# Mutating a minibinder against an SMI1/KNR4 family protein

The target is an SMI1/KNR4 family protein from Malaciobacter.

Target sequence: MNRLNKNSLESLEYLKKLCEKEIISWPIDFEFYQVSKEELNQTFKYWFGNETWSSCNDSFIQFGKDASGSMFLLWFYPKLKTEPPVVFMDSEGEAYLVSSCITDFIKQLASGYLFFNNSWIELSLKEKKELNWELLKEEVNEHFGVTNINPQELTQIAKLNHPNFSDWVKSKI

Starting binder sequence: DPRRDRVIEYYMRRFAPEFERALRSAGPEYVRRKRGSLRRILAYLESLKARHPAVAPVFERIIRILRRKLAE

Here is the predicted structure of the unmutated complex.
């Protein structure tokens, strides 16, 4: 938390409240989830599966998970000049860059899409009704002063801004 | 792939029991309301089982529970 600027901290708290109020809920497969350093170390021991896992835990802050326990994390690297990007480390051992920052990730969650199997897929009309997506969309759009979020475009921007994540992960496996 | 098999086995052992307990305690109204997302998870788990034969047994119990709940 001390590694985060004011905007990132405020957006994390906002995301936490959206989840607590069930404004973000199933069928969006995201749970606000923070873990101790020891718990993250235990997970990384298995996820990386080699002696480098202990050096990796300082590079991440976990803030969420999906139903399988796949992790949503903020990623820190030595030359990082901006807010940390959001990454996903899944339960099959794959890792993906998701968004440029936590604010963009919240916009993506409110876009009427679900992050599933390494892509943003649109929720059905039935699923949008079950979620009360109009409420979620209006809340987040008003909070950030935005309209018409394309979550895949935000992921592509993140990949342009942080192009080294895939190679960094490969170097640690 | 031994690494992926280890990761899958770890995640299933750690998180499947929590999800199984949640499913068993979920009432019919909750399941009906969340049917679309539960069907997506079931399809994903079936895909995982098919794609990862060395660890296929770790998915059998959660798949069986999900199928039962969705049939109710």
């Amino acid at each position: 938390m001390n590694r985060l600027n004011k905007n990132s901290l405020e957006s994390l708290e906002y995301l936490k409240k959206l989840c607590e109020k069930e404004i973000i809920s199933w069928p969006i497969d995201f749970e606000f989830y923070q873990v101790s350093k020891e718990e993250l170390n235990q997970t990384f021991k298995y996820w990386f599966g080699n002696e480098t896992w202990s050096s990796c835990n300082d590079s991440f802050i976990q803030f969420g998970k999906d139903a399988s326990g796949s992790m949503f994390l903020l990623w820190f690297y030595p030359k990082l000049k901006t807010e940390p990007p959001v990454v996903f480390m899944d339960s099959e051992g794959e890792a993906y860059l998701v968004s440029s920052c936590i604010t963009d990730f919240i916009k993506q969650l409110a876009s009427g899409y679900l992050f599933f199997n390494n892509s943003w897929i649109e929720l059905s009309l039935k699923e949008k009704k079950e979620l009360n997506w109009e409420l979620l969309k209006e809340e987040v759009n008003e909070h950030f002063g935005v309209t018409n979020i394309n979550p895949q475009e935000l992921t592509q921007i993140a990949k342009l801004n942080h192009p080294n994540f895939s190679d960094w992960v490969k170097s640690k496996i | 792939d031994p690494r992926r098999d280890r990761v899958i086995e770890y995640y299933m052992r750690r998180f499947a029991p929590e999800f199984e307990r949640a499913l068993r305690s979920a009432g019919p109204e909750y399941v009906r309301r969340k049917r679309g997302s539960l069907r997506r998870i079931l399809a994903y788990l079936e895909s995982l089982k098919a794609r990862h034969p060395a660890v296929a047994p770790v998915f059998e119990r959660i798949i069986r529970i999900l199928r039962r709940k969705l049939a109710e």

Every structure and every verdict on binding here comes from computation rather than from experiment.

1. What does S37L, in the binder's second helix, do to the starting design? The candidate ranks far worse, so the starting design remains the template, the best design so far and the one that receives the next mutation. S37 rests against target W26, whereas with leucine the binder cannot be placed reliably on the target. The larger side chain may not fit, or the serine hydroxyl may matter.

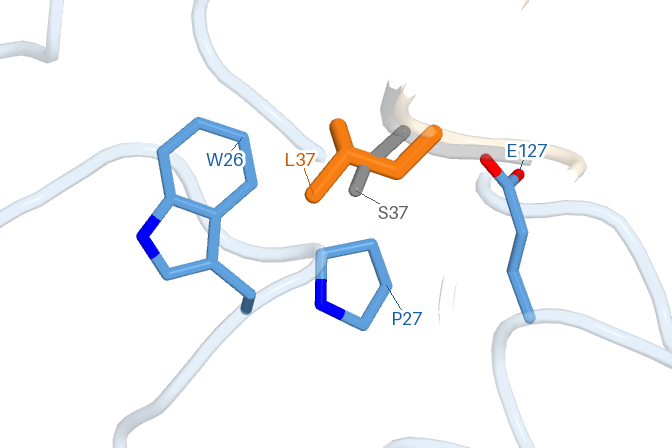
S37L is overlaid on the template's pose, with the old side chain in gray, the new one in orange and target W26, P27 and E127 in blue. In every panel, a dashed line is a polar contact in that particular model; a bond that most other predictions lack is treated as absent in the text.

2. How does R3Y, near the start of the first helix, fare? Its predicted effect is strongly negative. R3 hydrogen bonds to the backbone of target W47 and G93 and lies against G93 and I173, while the candidate has no dependable binding mode. Arginine can donate hydrogen bonds in several directions, which tyrosine probably cannot imitate here.

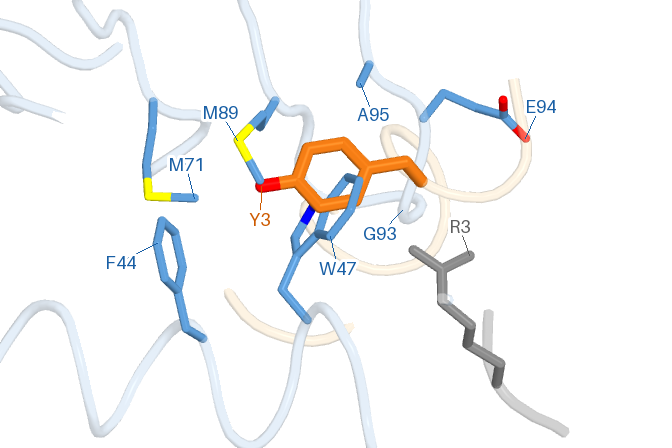
R3Y is shown on the template's pose near target W47, M71, G93 and E94.

3. What follows from R33E, a charge reversal in the second helix? The modelled interaction gets much weaker. R33 only grazes target E130, yet the candidate's placement becomes uncertain. So slight a contact does not explain the loss, although repulsion between the new glutamate and the target's acidic side chains is a possibility.

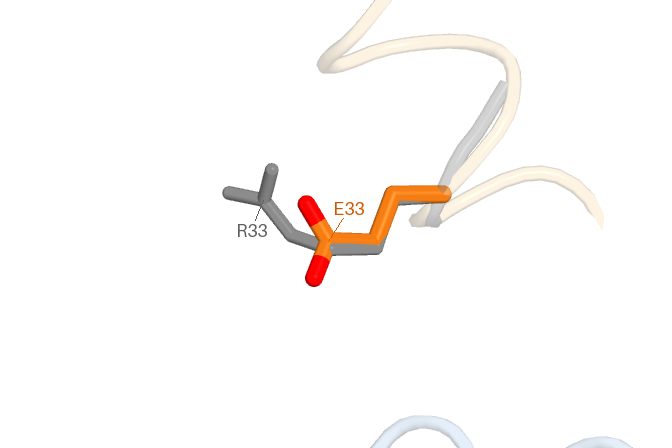
R33E is shown on the template's pose, with no target residue near enough to draw.

4. How do F15Y in the first helix and K34H and Y44E in the second work together? They rank far worse than the template. There, F15 sits against target K65, S68 and G69, K34 leans on target W26 and hydrogen bonds to its backbone, and Y44 touches target F116 and hydrogen bonds to E92. No trustworthy complex emerges for the candidate. A glutamate facing target E92 is a plausible problem, but the mutations cannot be judged separately.

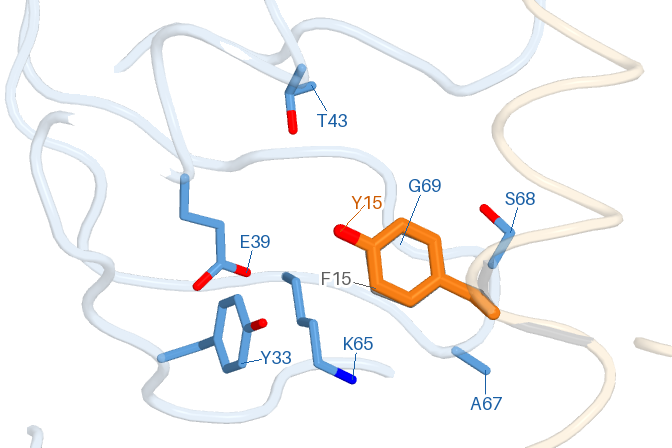
F15Y is overlaid on the template's pose beside target K65, A67, S68 and G69.

5. What about K34R, R40F and I41V, all in the second helix? This set is predicted to diminish binding sharply. In the template, K34 and I41 both meet target W26, while R40 lies on target F116 and forms a salt bridge with E127. Phenylalanine cannot keep that bridge, and valine has less reach than isoleucine. Either could contribute, but the candidate's position is too uncertain to show new contacts.

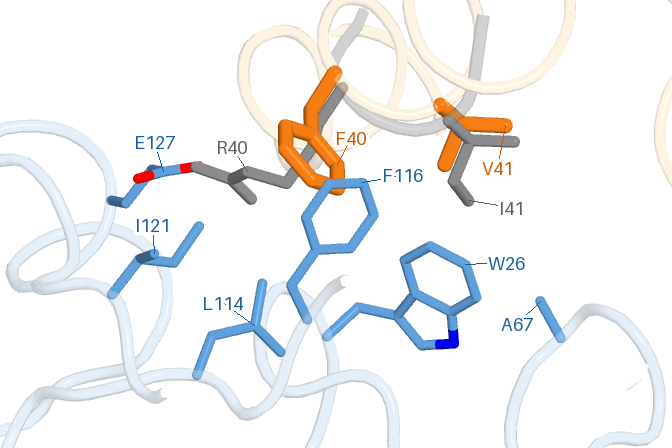
R40F and I41V appear on the template's pose with target W26, F116, I121 and E127.

6. Where does a candidate with V7I and Y11L in the first helix and R40D in the second rank? Far worse, and it has no reliable docked arrangement. V7 normally nestles against target W47, S91 and G93, and Y11 against target T43, W47, G69 and S91. The mutations add bulk at the first site, remove a ring at the second and put an acid where R40 pairs with target E127. Any of these might be responsible.

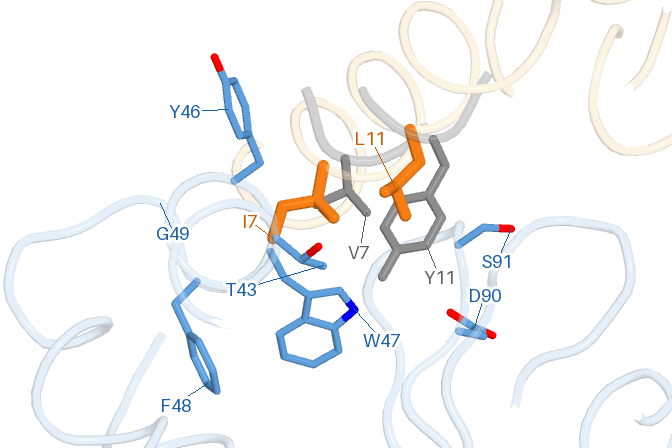
Y11L and V7I are drawn on the template's pose near target T43, Y46, W47 and S91.

7. What happens with L48M, late in the second helix? The ranking is essentially unchanged, and the template keeps its leucine. Methionine rests against target E92 just as leucine does, and binder R40 picks up a contact with target I121. One nonpolar side chain seems to offer this acidic neighbour about as much as the other.

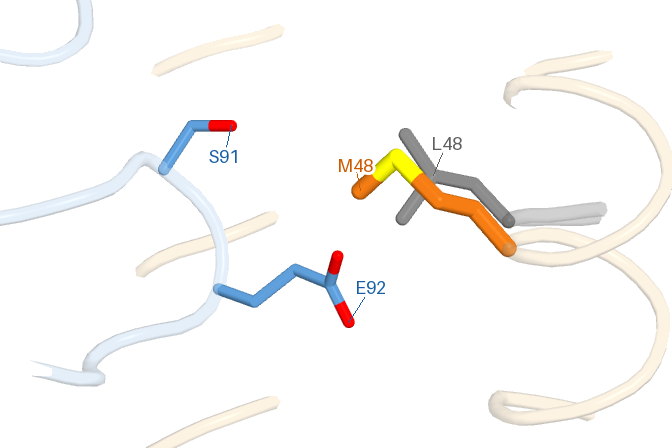
L48M is shown beside target S91 and E92.

8. How does the binder respond to R14K in the first helix, with G36T and Y44D in the second? The predicted effect is heavily negative. In the template, R14 forms a salt bridge with target E39 and a hydrogen bond with T43, G36 just brushes target E127, and Y44 engages target E92 and F116. The candidate cannot be positioned with confidence. An acid at binder position 44 is again a suspect, though again it does not come alone.

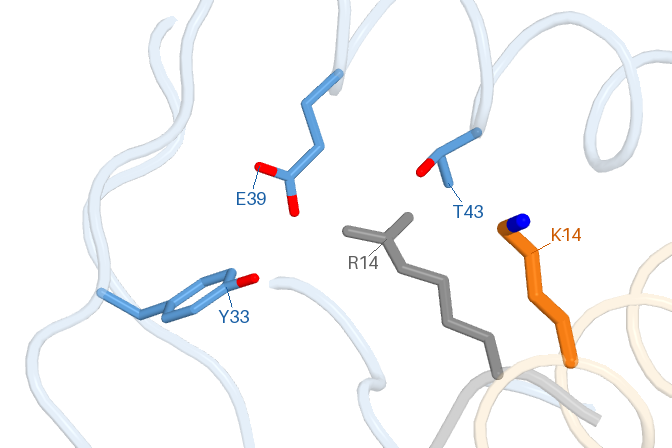
R14K is overlaid on the template's pose with target Y33, E39 and T43.

9. What comes of combining R3W in the first helix with R32N and I41M in the second? The modelled interaction weakens greatly, leaving no dependable picture of the complex. R32 has no consistent partner on the target, I41 touches target W26, and R3 bonds to the target backbone. The result echoes R3Y, consistent with a ring being a poor substitute there, but the other mutations may share the blame.

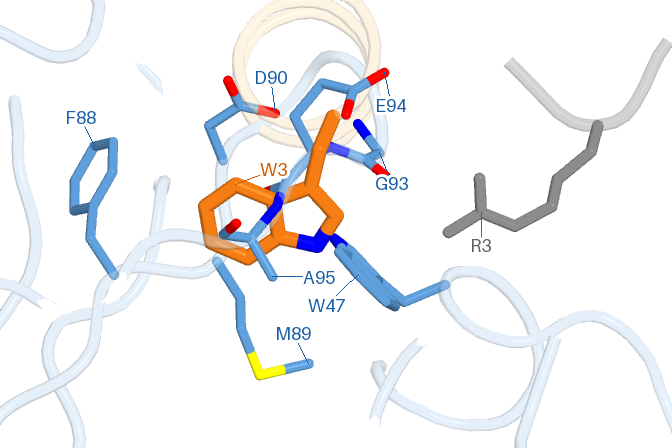
R3W appears on the template's pose among target W47, D90, G93 and E94.

10. What does S37A, which simply removes a hydroxyl from the second helix, do? It too ranks far worse. Serine lies against target W26, and with alanine the binding mode is unresolved. Since a small and a large nonpolar replacement both fare badly, crowding alone is an unlikely explanation, and the hydroxyl itself probably matters.

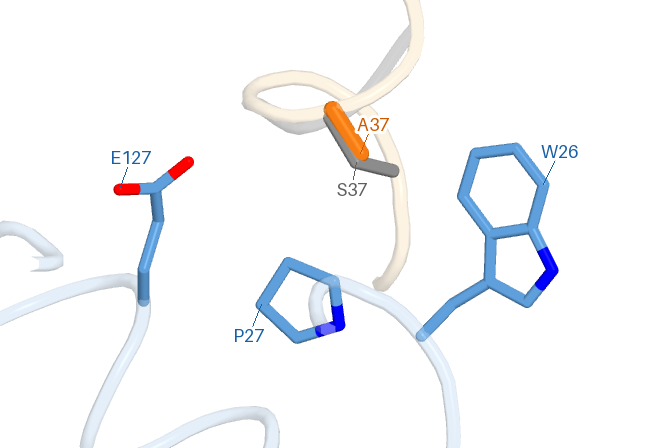
S37A is drawn on the template's pose near target W26, P27 and E127.

11. How does I41R, which puts a charge midway along the second helix, turn out? It is predicted to boost binding, and this candidate becomes the template. Isoleucine touches target W26, whereas arginine forms a salt bridge with target D29 and a hydrogen bond with S68. Binder R14 also switches its hydrogen bond from target T43 to Y33, and binder R40 gains contact with target I121. The long, charged side chain appears to reach polar partners that isoleucine cannot use.

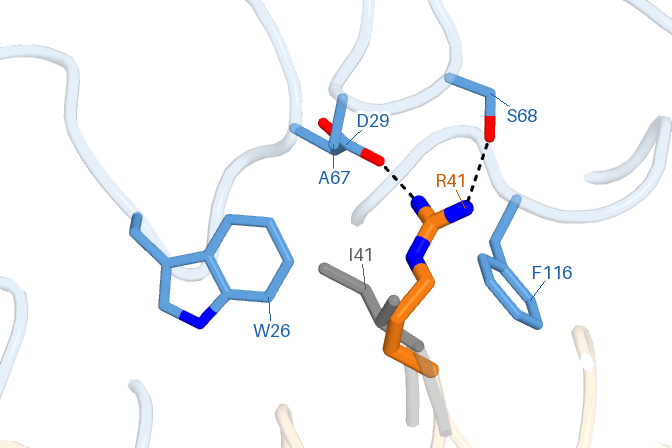
I41R is shown with target W26, D29, A67, S68 and F116.

12. What is the effect of H52K, in the loop after the second helix? The candidate ranks far worse than the new template. H52 hydrogen bonds to target E92, but lysine finds no lasting partner. Also lost are the hydrogen bonds from binder R14 to target Y33 and binder S37 to target W26, along with the salt bridge from binder E18 to target K65. Histidine's shape seems to count for more here than a full positive charge.

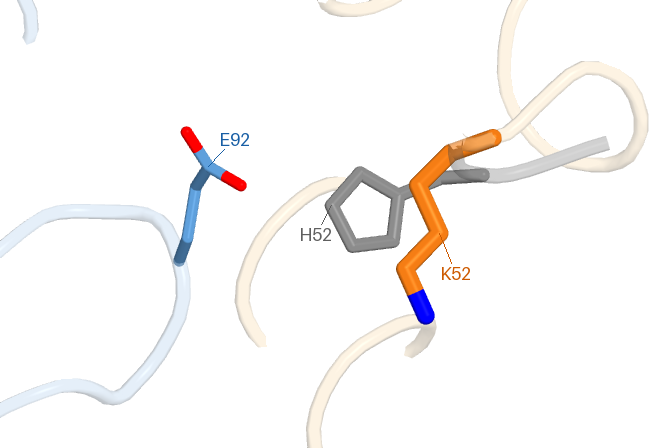
H52K is shown with target E92.

13. How does F15N, a small polar residue in the first helix, compare? It is predicted to diminish binding greatly. Asparagine still meets target S68 and G69 but loses phenylalanine's contact with K65, and binder R14 no longer bonds to target Y33. The ring probably supplies a broad nonpolar face for the hydrocarbon stretch of the target's lysine, which a short amide cannot do.

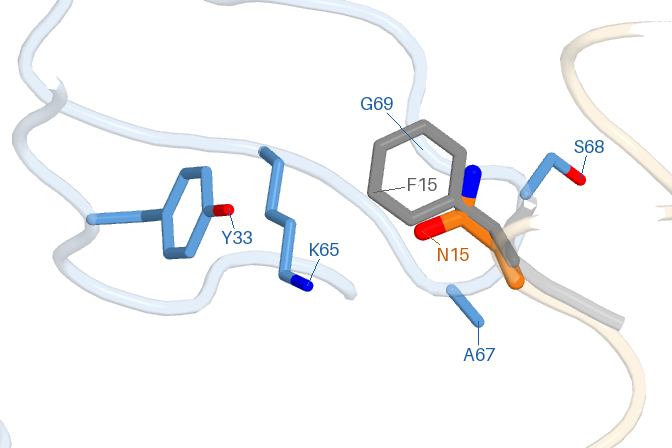
F15N is drawn among target Y33, K65, A67, S68 and G69.

14. What do K34L, Y44Q and L48F, spread along the second helix, do together? The modelled interaction gets weaker, so none is kept. L34 lies against target F116 instead of W26, Q44 retains only a faint touch on target E92, and F48 has no stable target contact. Binder Y11 also loses target T43, binder R40 loses target I121, and binder S37 loses its hydrogen bond to target W26. The interface appears to loosen in several places, with no single mutation identifiable as the cause.

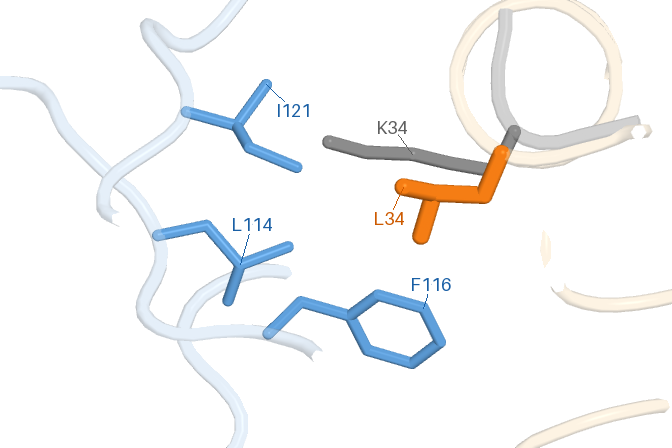
K34L is shown near target L114, F116 and I121, with the template laid onto the candidate's pose.

15. What results from Y11F in the first helix, with K34H and L48R in the second? The predicted effect is positive, and all three join I41R in the template. F11 keeps tyrosine's neighbours and adds target M71. H34 stays against target W26, without the backbone hydrogen bond. R48 adds a salt bridge to target E92 and hydrogen bonds to the side chain and backbone of S91. Elsewhere, binder F19 meets target W26 and binder R4 and H52 settle against target E92, while R4 lies less closely on target E94 and binder Y44 loses its hydrogen bond to E92. A less polar ring near methionine and an arginine near an acid both make chemical sense, but the credit belongs to the set.

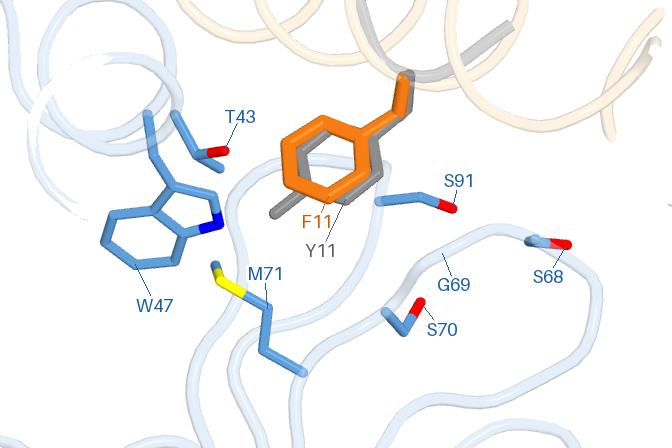
Y11F is shown among target T43, W47, G69, M71 and S91.

16. How do R3K and F11L in the first helix and R51K in the second fare, given that none alters charge? Together they rank far worse. K3 touches only target I173, without arginine's backbone hydrogen bonds. L11 keeps only target S91, and K51 gives up the salt bridge to target E92. Binder R6 also loses its close fit on target Y46, as does binder V7 on target S91 and E92. Preserving charge and hydrophobicity is apparently not enough, though each mutation's share is unknown.

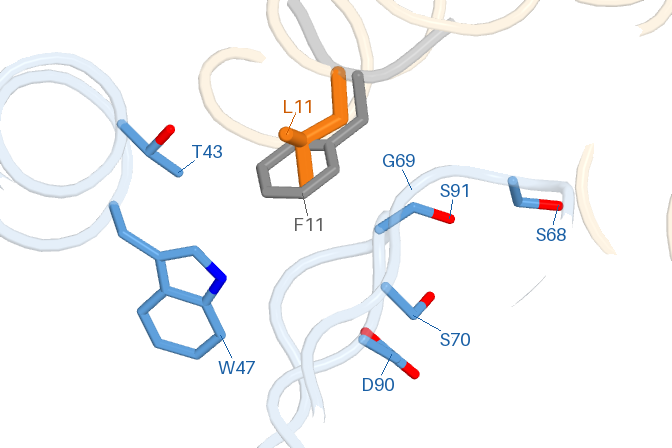
F11L is drawn near target T43, W47, G69 and S91.

17. What does F11R do alone in the first helix? The modelled interaction becomes much weaker, and the template keeps F11. Arginine still meets target T43, M71 and S91, and hydrogen bonds to T43 and the backbone of G69, but no longer touches W47. Binder Y10 loses its hydrogen bond to target T43, binder F15 loses target S68, and binder R4 shifts from target E92 toward E94. The new hydrogen bonds probably fail to repay the cost of placing a charge in a partly nonpolar site.

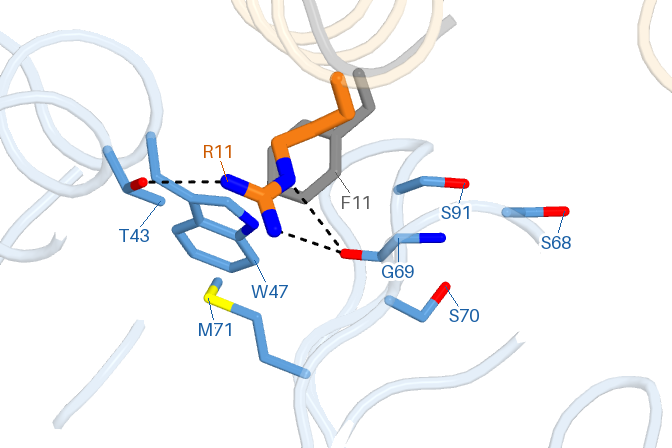
F11R is shown among target T43, W47, G69, M71 and S91.

The best design overall is candidate 15, which carries Y11F, K34H, I41R and L48R. It ranks far better than the starting design, and its interface is predicted with confidence.

Final binder sequence: DPRRDRVIEYFMRRFAPEFERALRSAGPEYVRRHRGSLRRRLAYLESRKARHPAVAPVFERIIRILRRKLAE

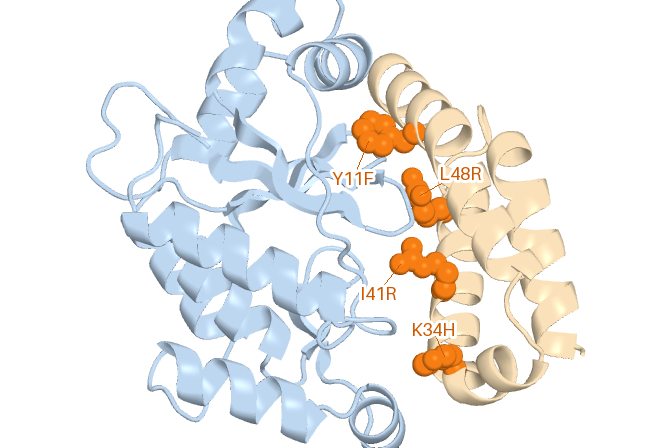
The final complex shows the target in pale blue and the binder in pale orange, with the Y11F, K34H, I41R and L48R side chains as orange spheres.

On the binder's first helix, the predictions favor phenylalanine at position 11, against target T43, W47 and M71, and at position 15, against target K65, S68 and G69. They also favor arginine at position 3, where it can hydrogen bond to the target backbone.

Along the second helix and the following loop, they favor arginines that reach the target's acids: R41 to D29, R40 to E127, and R48 and R51 to E92. Of these, only R41 is tested alone. They also favor keeping binder R33, serine at position 37 beside target W26, and histidine at position 52 beside target E92.

The predictions disfavor nonpolar replacements for binder S37, an acid at position 33, arginine at 11, asparagine at 15, tyrosine at 3 and lysine at 52. Acids at binder positions 40 and 44, leucine at 11, and lysine at 3 or 51 also look risky, although that evidence comes only from combined mutations.